The binder covers an exposed helix on its target, a polymerase nucleotidyl transferase domain-containing protein from unclassified Euryarchaeota. Tryptophan and leucine side chains make this surface partly greasy, while a tyrosine and an aspartate-rich loop lie alongside.

The target sequence: MKDLRRIAEDFARRLKAKYGDRIERVVLFGSVARGDHRADSDVDLLVVTEDTSWAFRLRLAEDATECLAREGVYVSAKPVSPEELAGMKGTLFERNVRTEGHVLA

The starting design, an 88-residue minibinder: SAEKRARRARVIADLIAFVESLIEVLSSGGLTKSQYERASDQRVDELMFIFWIELGLDDDDDEELERARERLKAYLRDRFRRARDALQ

This is the structural model for those sequences.
Amino acid sequence: MKDLRRIAEDFARRLKAKYGDRIERVVLFGSVARGDHRADSDVDLLVVTEDTSWAFRLRLAEDATECLAREGVYVSAKPVSPEELAGMKGTLFERNVRTEGHVLA
Amino acid sequence: SAEKRARRARVIADLIAFVESLIEVLSSGGLTKSQYERASDQRVDELMFIFWIELGLDDDDDEELERARERLKAYLRDRFRRARDALQ
């Protein structure tokens, strides 16, 4: 059985190594963060970055695809700016990220 | 306008080229048919969202853009399907 938490941590480290200061932090959320996931659950990552351009979104999609090819694990890596994240205060999504999320890198 | 059309063409070409690179990665990974289908469907949805962000924000109710989006979505879905069908 795959260790999705460990794979998520490795993926976050790879992103930080590849992109450096472009990424402020990587936050694991969702079922893997809660510990109630299934073997085929997505690894849900919030990538906090000022760069939410379509070009960077494509790079993250490629990185997620490479992880699937390498580990057999589905990664959803969603870029969000600090400003967008601040604007989400009061939403159910923000509450779940804040209470259940784990900063991995 | 001619500028809007040129930008649209460049974005479409870039998304098609990107799908070709994704197909290479997906085909190399020993994925099951079900894993491939799930991954490719997710990627098509992401690319259609990116298309809308990049092009849709500047347009007021552009029917030509929506037709281009529909054609691109169908093309990308079919391209992934053909690549999957070519796997051993």

All structures and effects described here are computed, not measured. Each mutant is compared with the parent sequence, the best design so far, and its swaps are kept only if it becomes the new parent.

## Mutant 1: positions 14 and 39

Tyrosine goes in place of Asp14, which rests on target Trp54 from the binder's first helix. Isoleucine goes in place of second-helix Ala39, which grazes target Leu68 and Tyr74. In our computational screen, the pair is predicted to weaken binding greatly. No reliable pose emerges, and neither swap can be singled out.

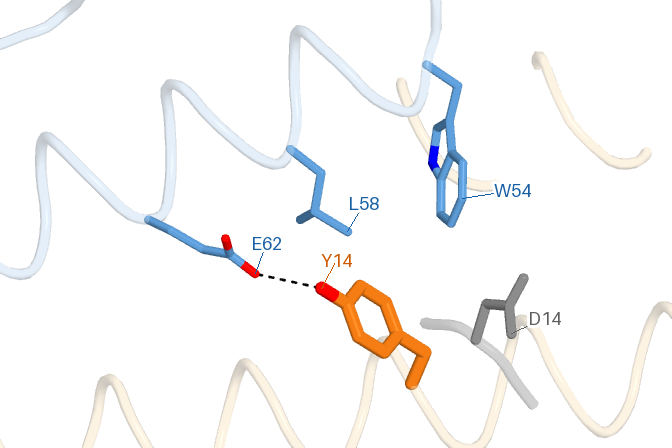
Tyrosine in place of Asp14 near target Trp54, Leu58 and Glu62, with the old side chain gray, the new one orange and target residues blue. In every panel, a dashed line is a polar contact in that particular model; some don't hold up in repeat predictions, and the text doesn't count them.

## Mutant 2: positions 39 and 53

Under leucine in place of Ala39 and glycine in place of Ile53, a second-helix contact for target Arg57, predicted affinity drops sharply. The binder's placement becomes uncertain. Leucine may crowd the interface, or glycine may loosen the helix.

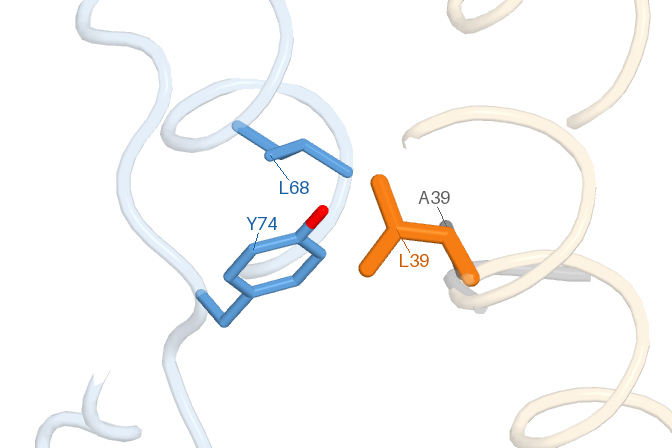
Leucine in place of Ala39, laid onto the parent's pose, with target Leu68 and Tyr74.

## Mutant 3: position 31

Leu31, in the loop between the binder's first two helices, lies against target Leu68. Following a swap to alanine, the binder is expected to bind far less tightly. No dependable pose remains, suggesting that this leucine pairing anchors one end of the interface and a methyl group cannot reach.

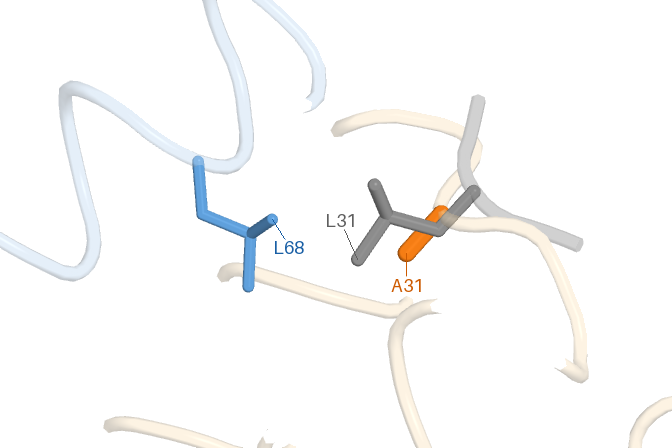
Alanine in place of Leu31, with target Leu68.

## Mutant 4: positions 31 and 39

Alanine in place of Leu31 now comes with valine in place of Ala39, both near target Leu68. The predicted consequence is much weaker binding, again without a trustworthy pose. The alanine swap suffices for such a loss, so we learn only that valine does not rescue it.

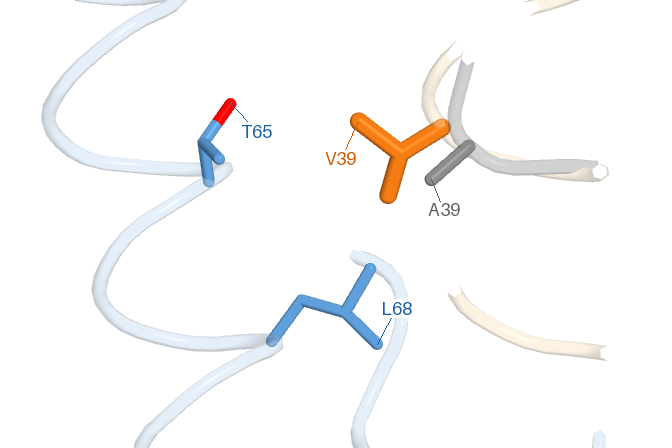
Valine in place of Ala39, laid onto the parent's pose, with target Thr65 and Leu68.

## Mutant 5: position 43

Arg43, on the second helix, hydrogen-bonds to target Thr65. The model output for asparagine in its place is impaired binding. Asn43 only brushes Thr65, and although nearby contacts are both gained and lost, the likely problem is that asparagine is too short to fill the space.

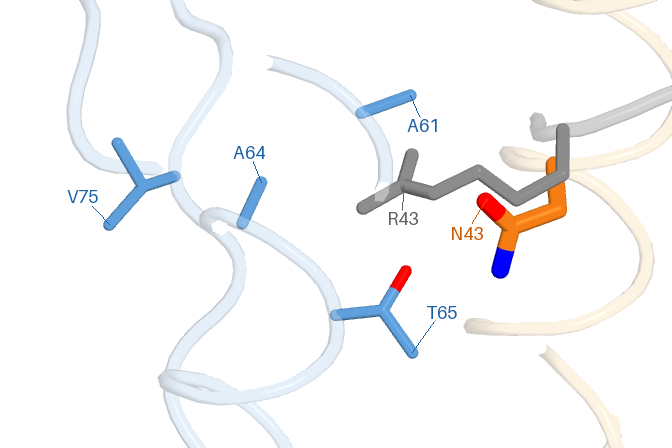
Asparagine in place of Arg43, with target Ala61, Ala64, Thr65 and Val75.

## Mutant 6: position 35

Gln35, on the second helix, lightly touches target Tyr74. Our screen predicts that glycine in its place greatly weakens binding, and no clear pose is found. So faint a contact hardly explains this; glycine's flexibility may instead destabilize the helix.

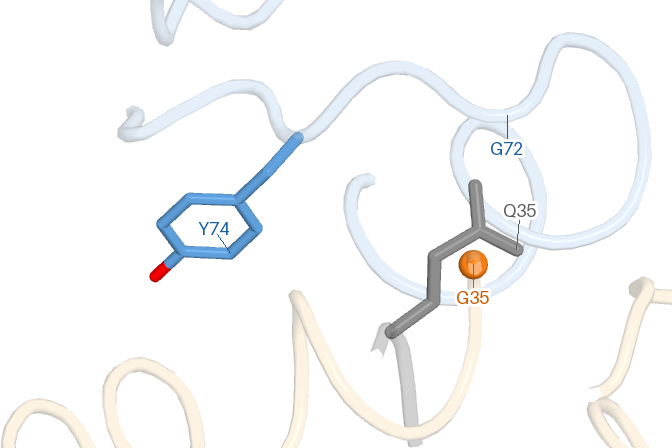
Glycine in place of Gln35, with target Gly72 and Tyr74.

## Mutant 7: positions 15 and 43

Alanine goes in place of first-helix Leu15, which contacts target Leu58, and methionine in place of Arg43, the partner of target Thr65. Under these swaps, predicted affinity moves upward, and this becomes the parent sequence.

Ala15 makes no lasting contact, while Met43 lies against target Tyr74. Binder Leu26 gains target Leu68 and Ala69, and binder Asp14 leaves target Trp54. Methionine's long, nonpolar chain plausibly suits the tyrosine ring, but the credit belongs to the pair.

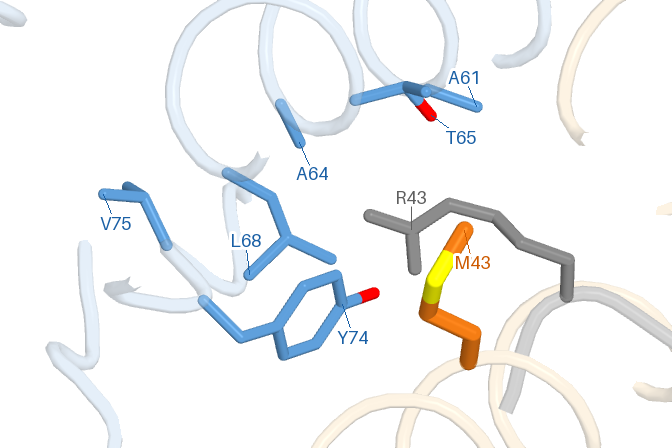
Methionine in place of Arg43, with target residues including Thr65, Leu68 and Tyr74.

## Mutant 8: position 18

In the starting design, first-helix Phe18 spans target Leu58, Ala61 and Glu62. With leucine in its place, the binder is expected to bind much less tightly, and it has no reliable pose. Being hydrophobic seems insufficient here; the ring's breadth probably matters.

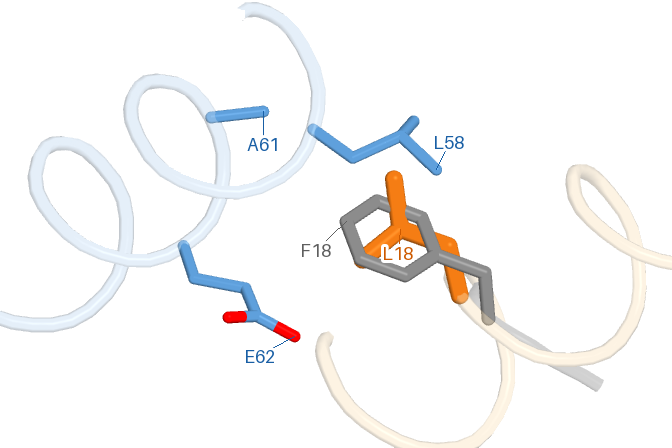
Leucine in place of Phe18, with target Leu58, Ala61 and Glu62.

## Mutant 9: positions 18 and 50

Leucine goes in place of both Phe18 and second-helix Ile50. The latter contacts target Trp54, Arg57 and Leu58, and its backbone hydrogen-bonds to Trp54. The computed consequence is greatly weakened binding.

Leu18 reaches only target Leu58, while Leu50 keeps Trp54 and Arg57 but loses Leu58 and the hydrogen bond. Removing the Phe18 ring could account for the result by itself.

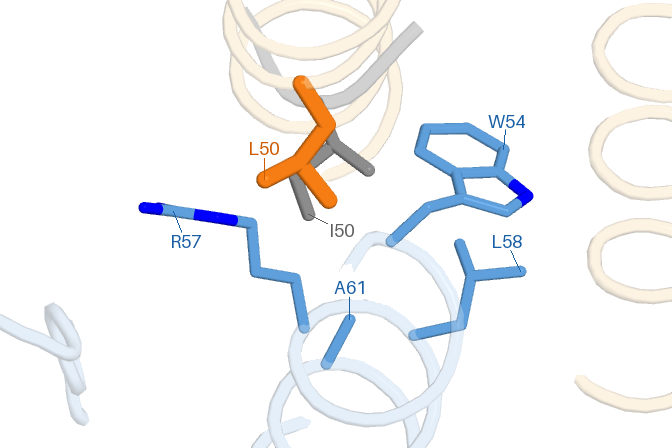
Leucine in place of Ile50, with target Trp54, Arg57, Leu58 and Ala61.

## Mutant 10: position 14

Asp14 has no stable target contact in the current parent. For phenylalanine in its place, the model predicts improved binding, making this the parent sequence.

Phe14 settles on target Trp54 and Leu58, while binder Phe51 gives up Trp54. A nonpolar ring probably covers this greasy patch better than a charged carboxylate. The similar tyrosine in mutant 1 came with another swap and a different parent, so the two results need not conflict.

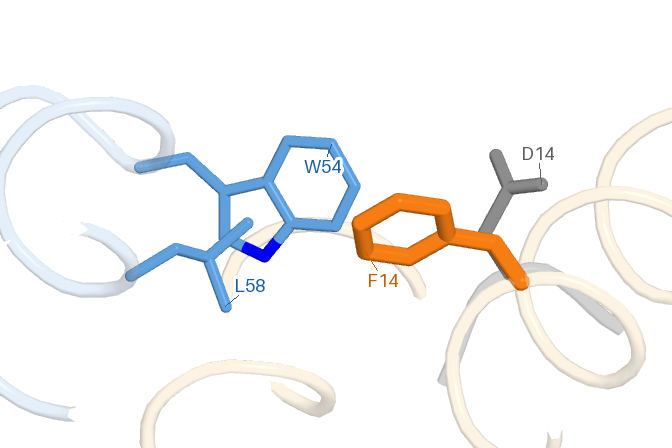
Phenylalanine in place of Asp14, with target Trp54 and Leu58.

## Mutant 11: positions 31 and 54

Alanine goes in place of Leu31, now touching target Leu68 and Gly72, and leucine in place of the binder's Glu54, which meets target Trp54 from the second helix. The screen predicts weakened binding.

Leu54 contacts target Trp54 and Arg57, but Ala31 loses hold, and binder Arg38 loses its salt bridge to target Asp40. Given mutant 3, the missing loop leucine is the likelier cause.

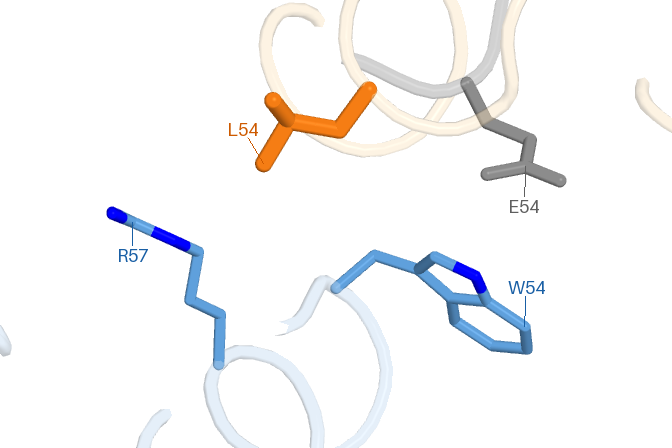
Leucine in place of Glu54, with target Trp54 and Arg57.

## Mutant 12: positions 14 and 43

Isoleucine goes in place of Phe14, which covers target Trp54 and Leu58, and histidine in place of Met43, which contacts target Thr65 and Tyr74. Under this pair, computed affinity falls steeply, leaving no credible pose. Either the lost phenyl ring or the stiffer, more polar histidine could be responsible.

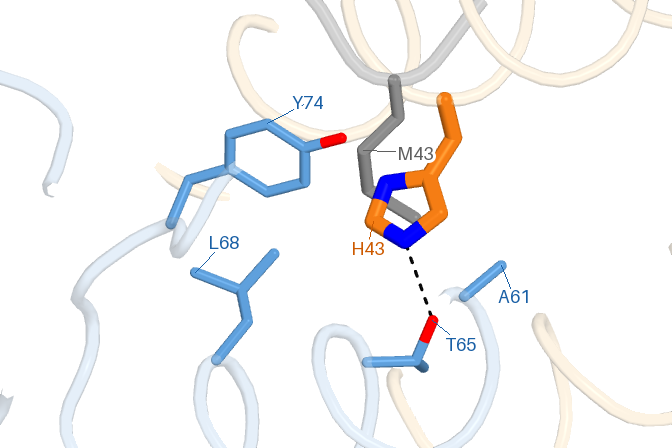
Histidine in place of Met43, with target Ala61, Thr65, Leu68 and Tyr74.

## Mutant 13: positions 14 and 26

Tryptophan goes in place of Phe14, and methionine in place of first-helix Leu26, which contacts target Thr65, Leu68 and Ala69. Following these swaps, the binder is predicted to bind less tightly.

The pose shifts: Trp14 keeps target Trp54 but not Leu58, and Met26 merely skims Thr65. Either side chain may fit less snugly than the one it replaces.

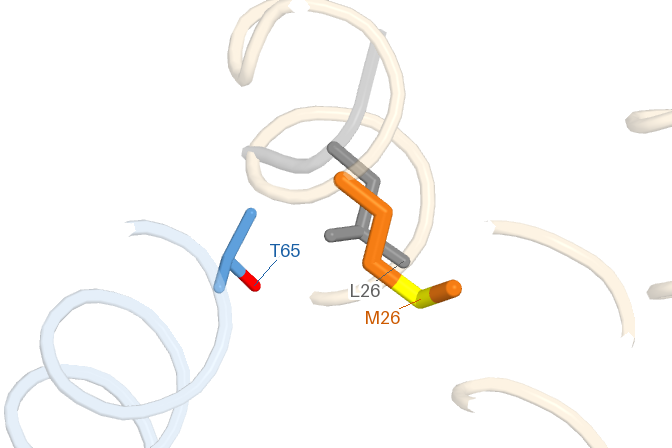
Methionine in place of Leu26, with target Thr65 and the parent laid onto the new pose.

## Mutant 14: position 52

Arginine goes in place of second-helix Trp52, which makes no consistent target contact. The predicted consequence is roughly preserved binding, and the parent stays.

Arg52 also stays clear of the target, which may explain the tolerance. The pose nevertheless shifts, with binder Phe18 trading target Ala61 and Glu62 for Trp54 and Arg57.

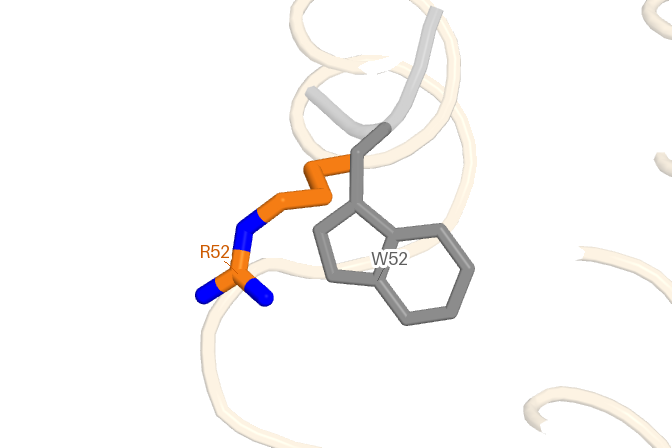
Arginine in place of Trp52, with the parent laid onto the new pose and no target residue close enough to draw.

## Mutant 15: positions 11 and 31

Leucine goes in place of first-helix Val11, which grazes target Trp54, and histidine in place of Leu31, which contacts target Leu68 and Gly72. The modelled result is severely impaired binding.

Leu11 now presses on target Trp54, but His31 only brushes Leu68, Ala69 and Gly72, and binder Arg38 loses its salt bridge to target Asp40. Histidine is probably a poor partner for the target's leucine, though the swap is not tested alone.

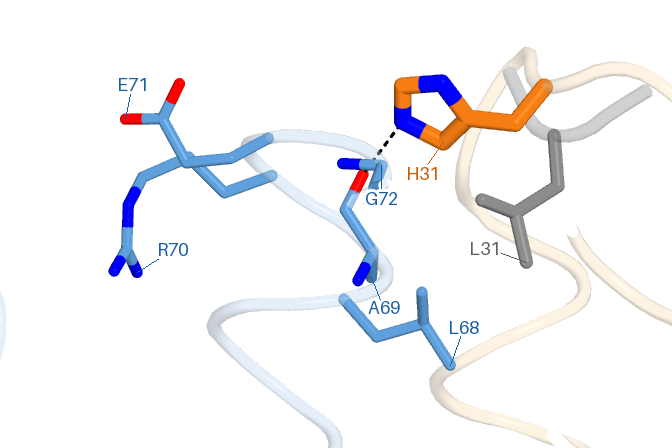
Histidine in place of Leu31, with target residues Leu68 through Gly72.

## Mutant 16: positions 50 and 53

Valine goes in place of both Ile50, which sits on target Trp54, Arg57 and Leu58, and Ile53, which touches Arg57. Our screen predicts strengthened binding, and this becomes the parent sequence.

The pose shifts. Val50 keeps only target Trp54, Val53 meets target Glu84 and Met88, and binder Phe18 moves onto target Trp54 and Arg57. The smaller side chains may let the second helix settle against a new patch, though their contributions cannot be separated. Phe18 moves similarly in mutant 14, so that movement alone is unlikely to explain the gain.

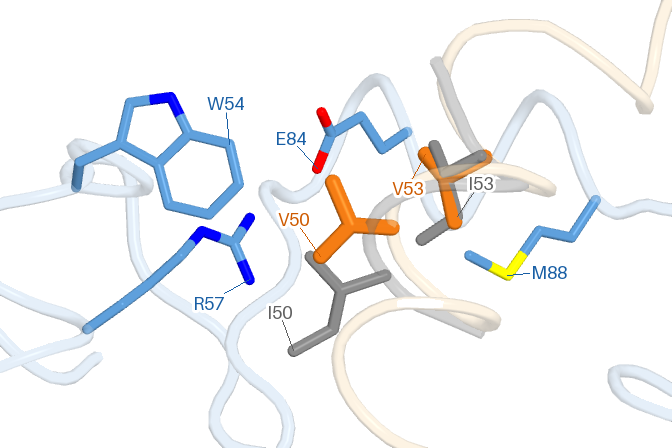
Valine in place of Ile50 and Ile53, with target Trp54, Arg57, Glu84 and Met88 and the previous parent laid onto the new pose.

## Mutant 17: position 17

Ala17, on the first helix, has no regular contact with the target. Under arginine in its place, predicted affinity moves downward. Arg17 finds no partner either, yet the pose shifts and binder Phe18 returns to target Ala61 and Glu62. The contacts do not reveal why.

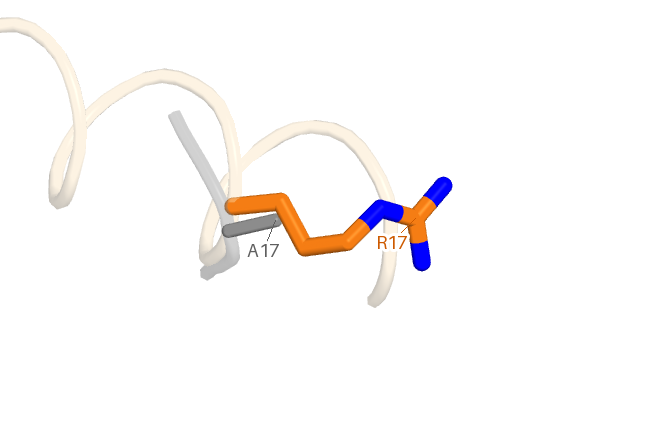
Arginine in place of Ala17, with the parent laid onto the new pose and no target residue close enough to draw.

## What the target wants

Mutant 16 is the best design overall, with a confidently modelled interface and far stronger predicted binding than the start. It carries Phe14, Ala15, Met43, Val50 and Val53.

Its sequence: SAEKRARRARVIAFAIAFVESLIEVLSSGGLTKSQYERASDQMVDELMFVFWVELGLDDDDDEELERARERLKAYLRDRFRRARDALQ

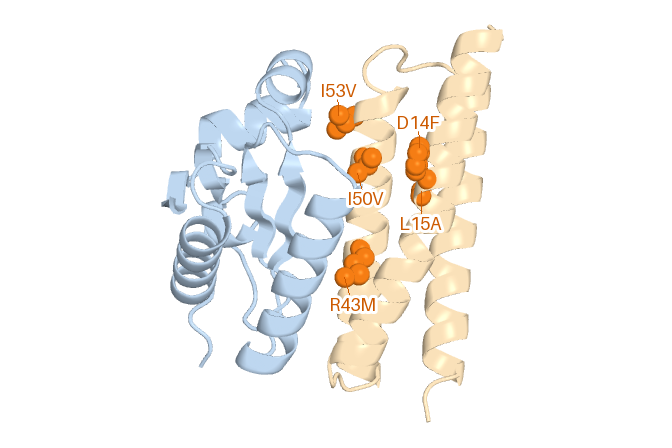
The final complex, with the target pale blue, the binder pale orange and side chains that differ from the start as orange spheres.

The predictions favor phenylalanine at binder positions 14 and 18, over the target's Trp54 and Leu58 patch, and leucine at 31 against target Leu68. They also favor methionine at 43 together with alanine at 15, and paired valines at 50 and 53.

In the final model, binder Phe49, Trp52 and Val53 gather around target Met88, so the earlier tolerance at 52 may no longer hold. Binder Arg38 forms a salt bridge with target Asp42, and binder Glu46 hydrogen-bonds to target Tyr74 and Ser76, although neither is tested by a swap.

The predictions argue against shrinking Phe18 or Leu31, and against glycine at 35, asparagine at 43 and arginine at 17. Larger side chains at 39 also warrant caution, though they appear only alongside other swaps.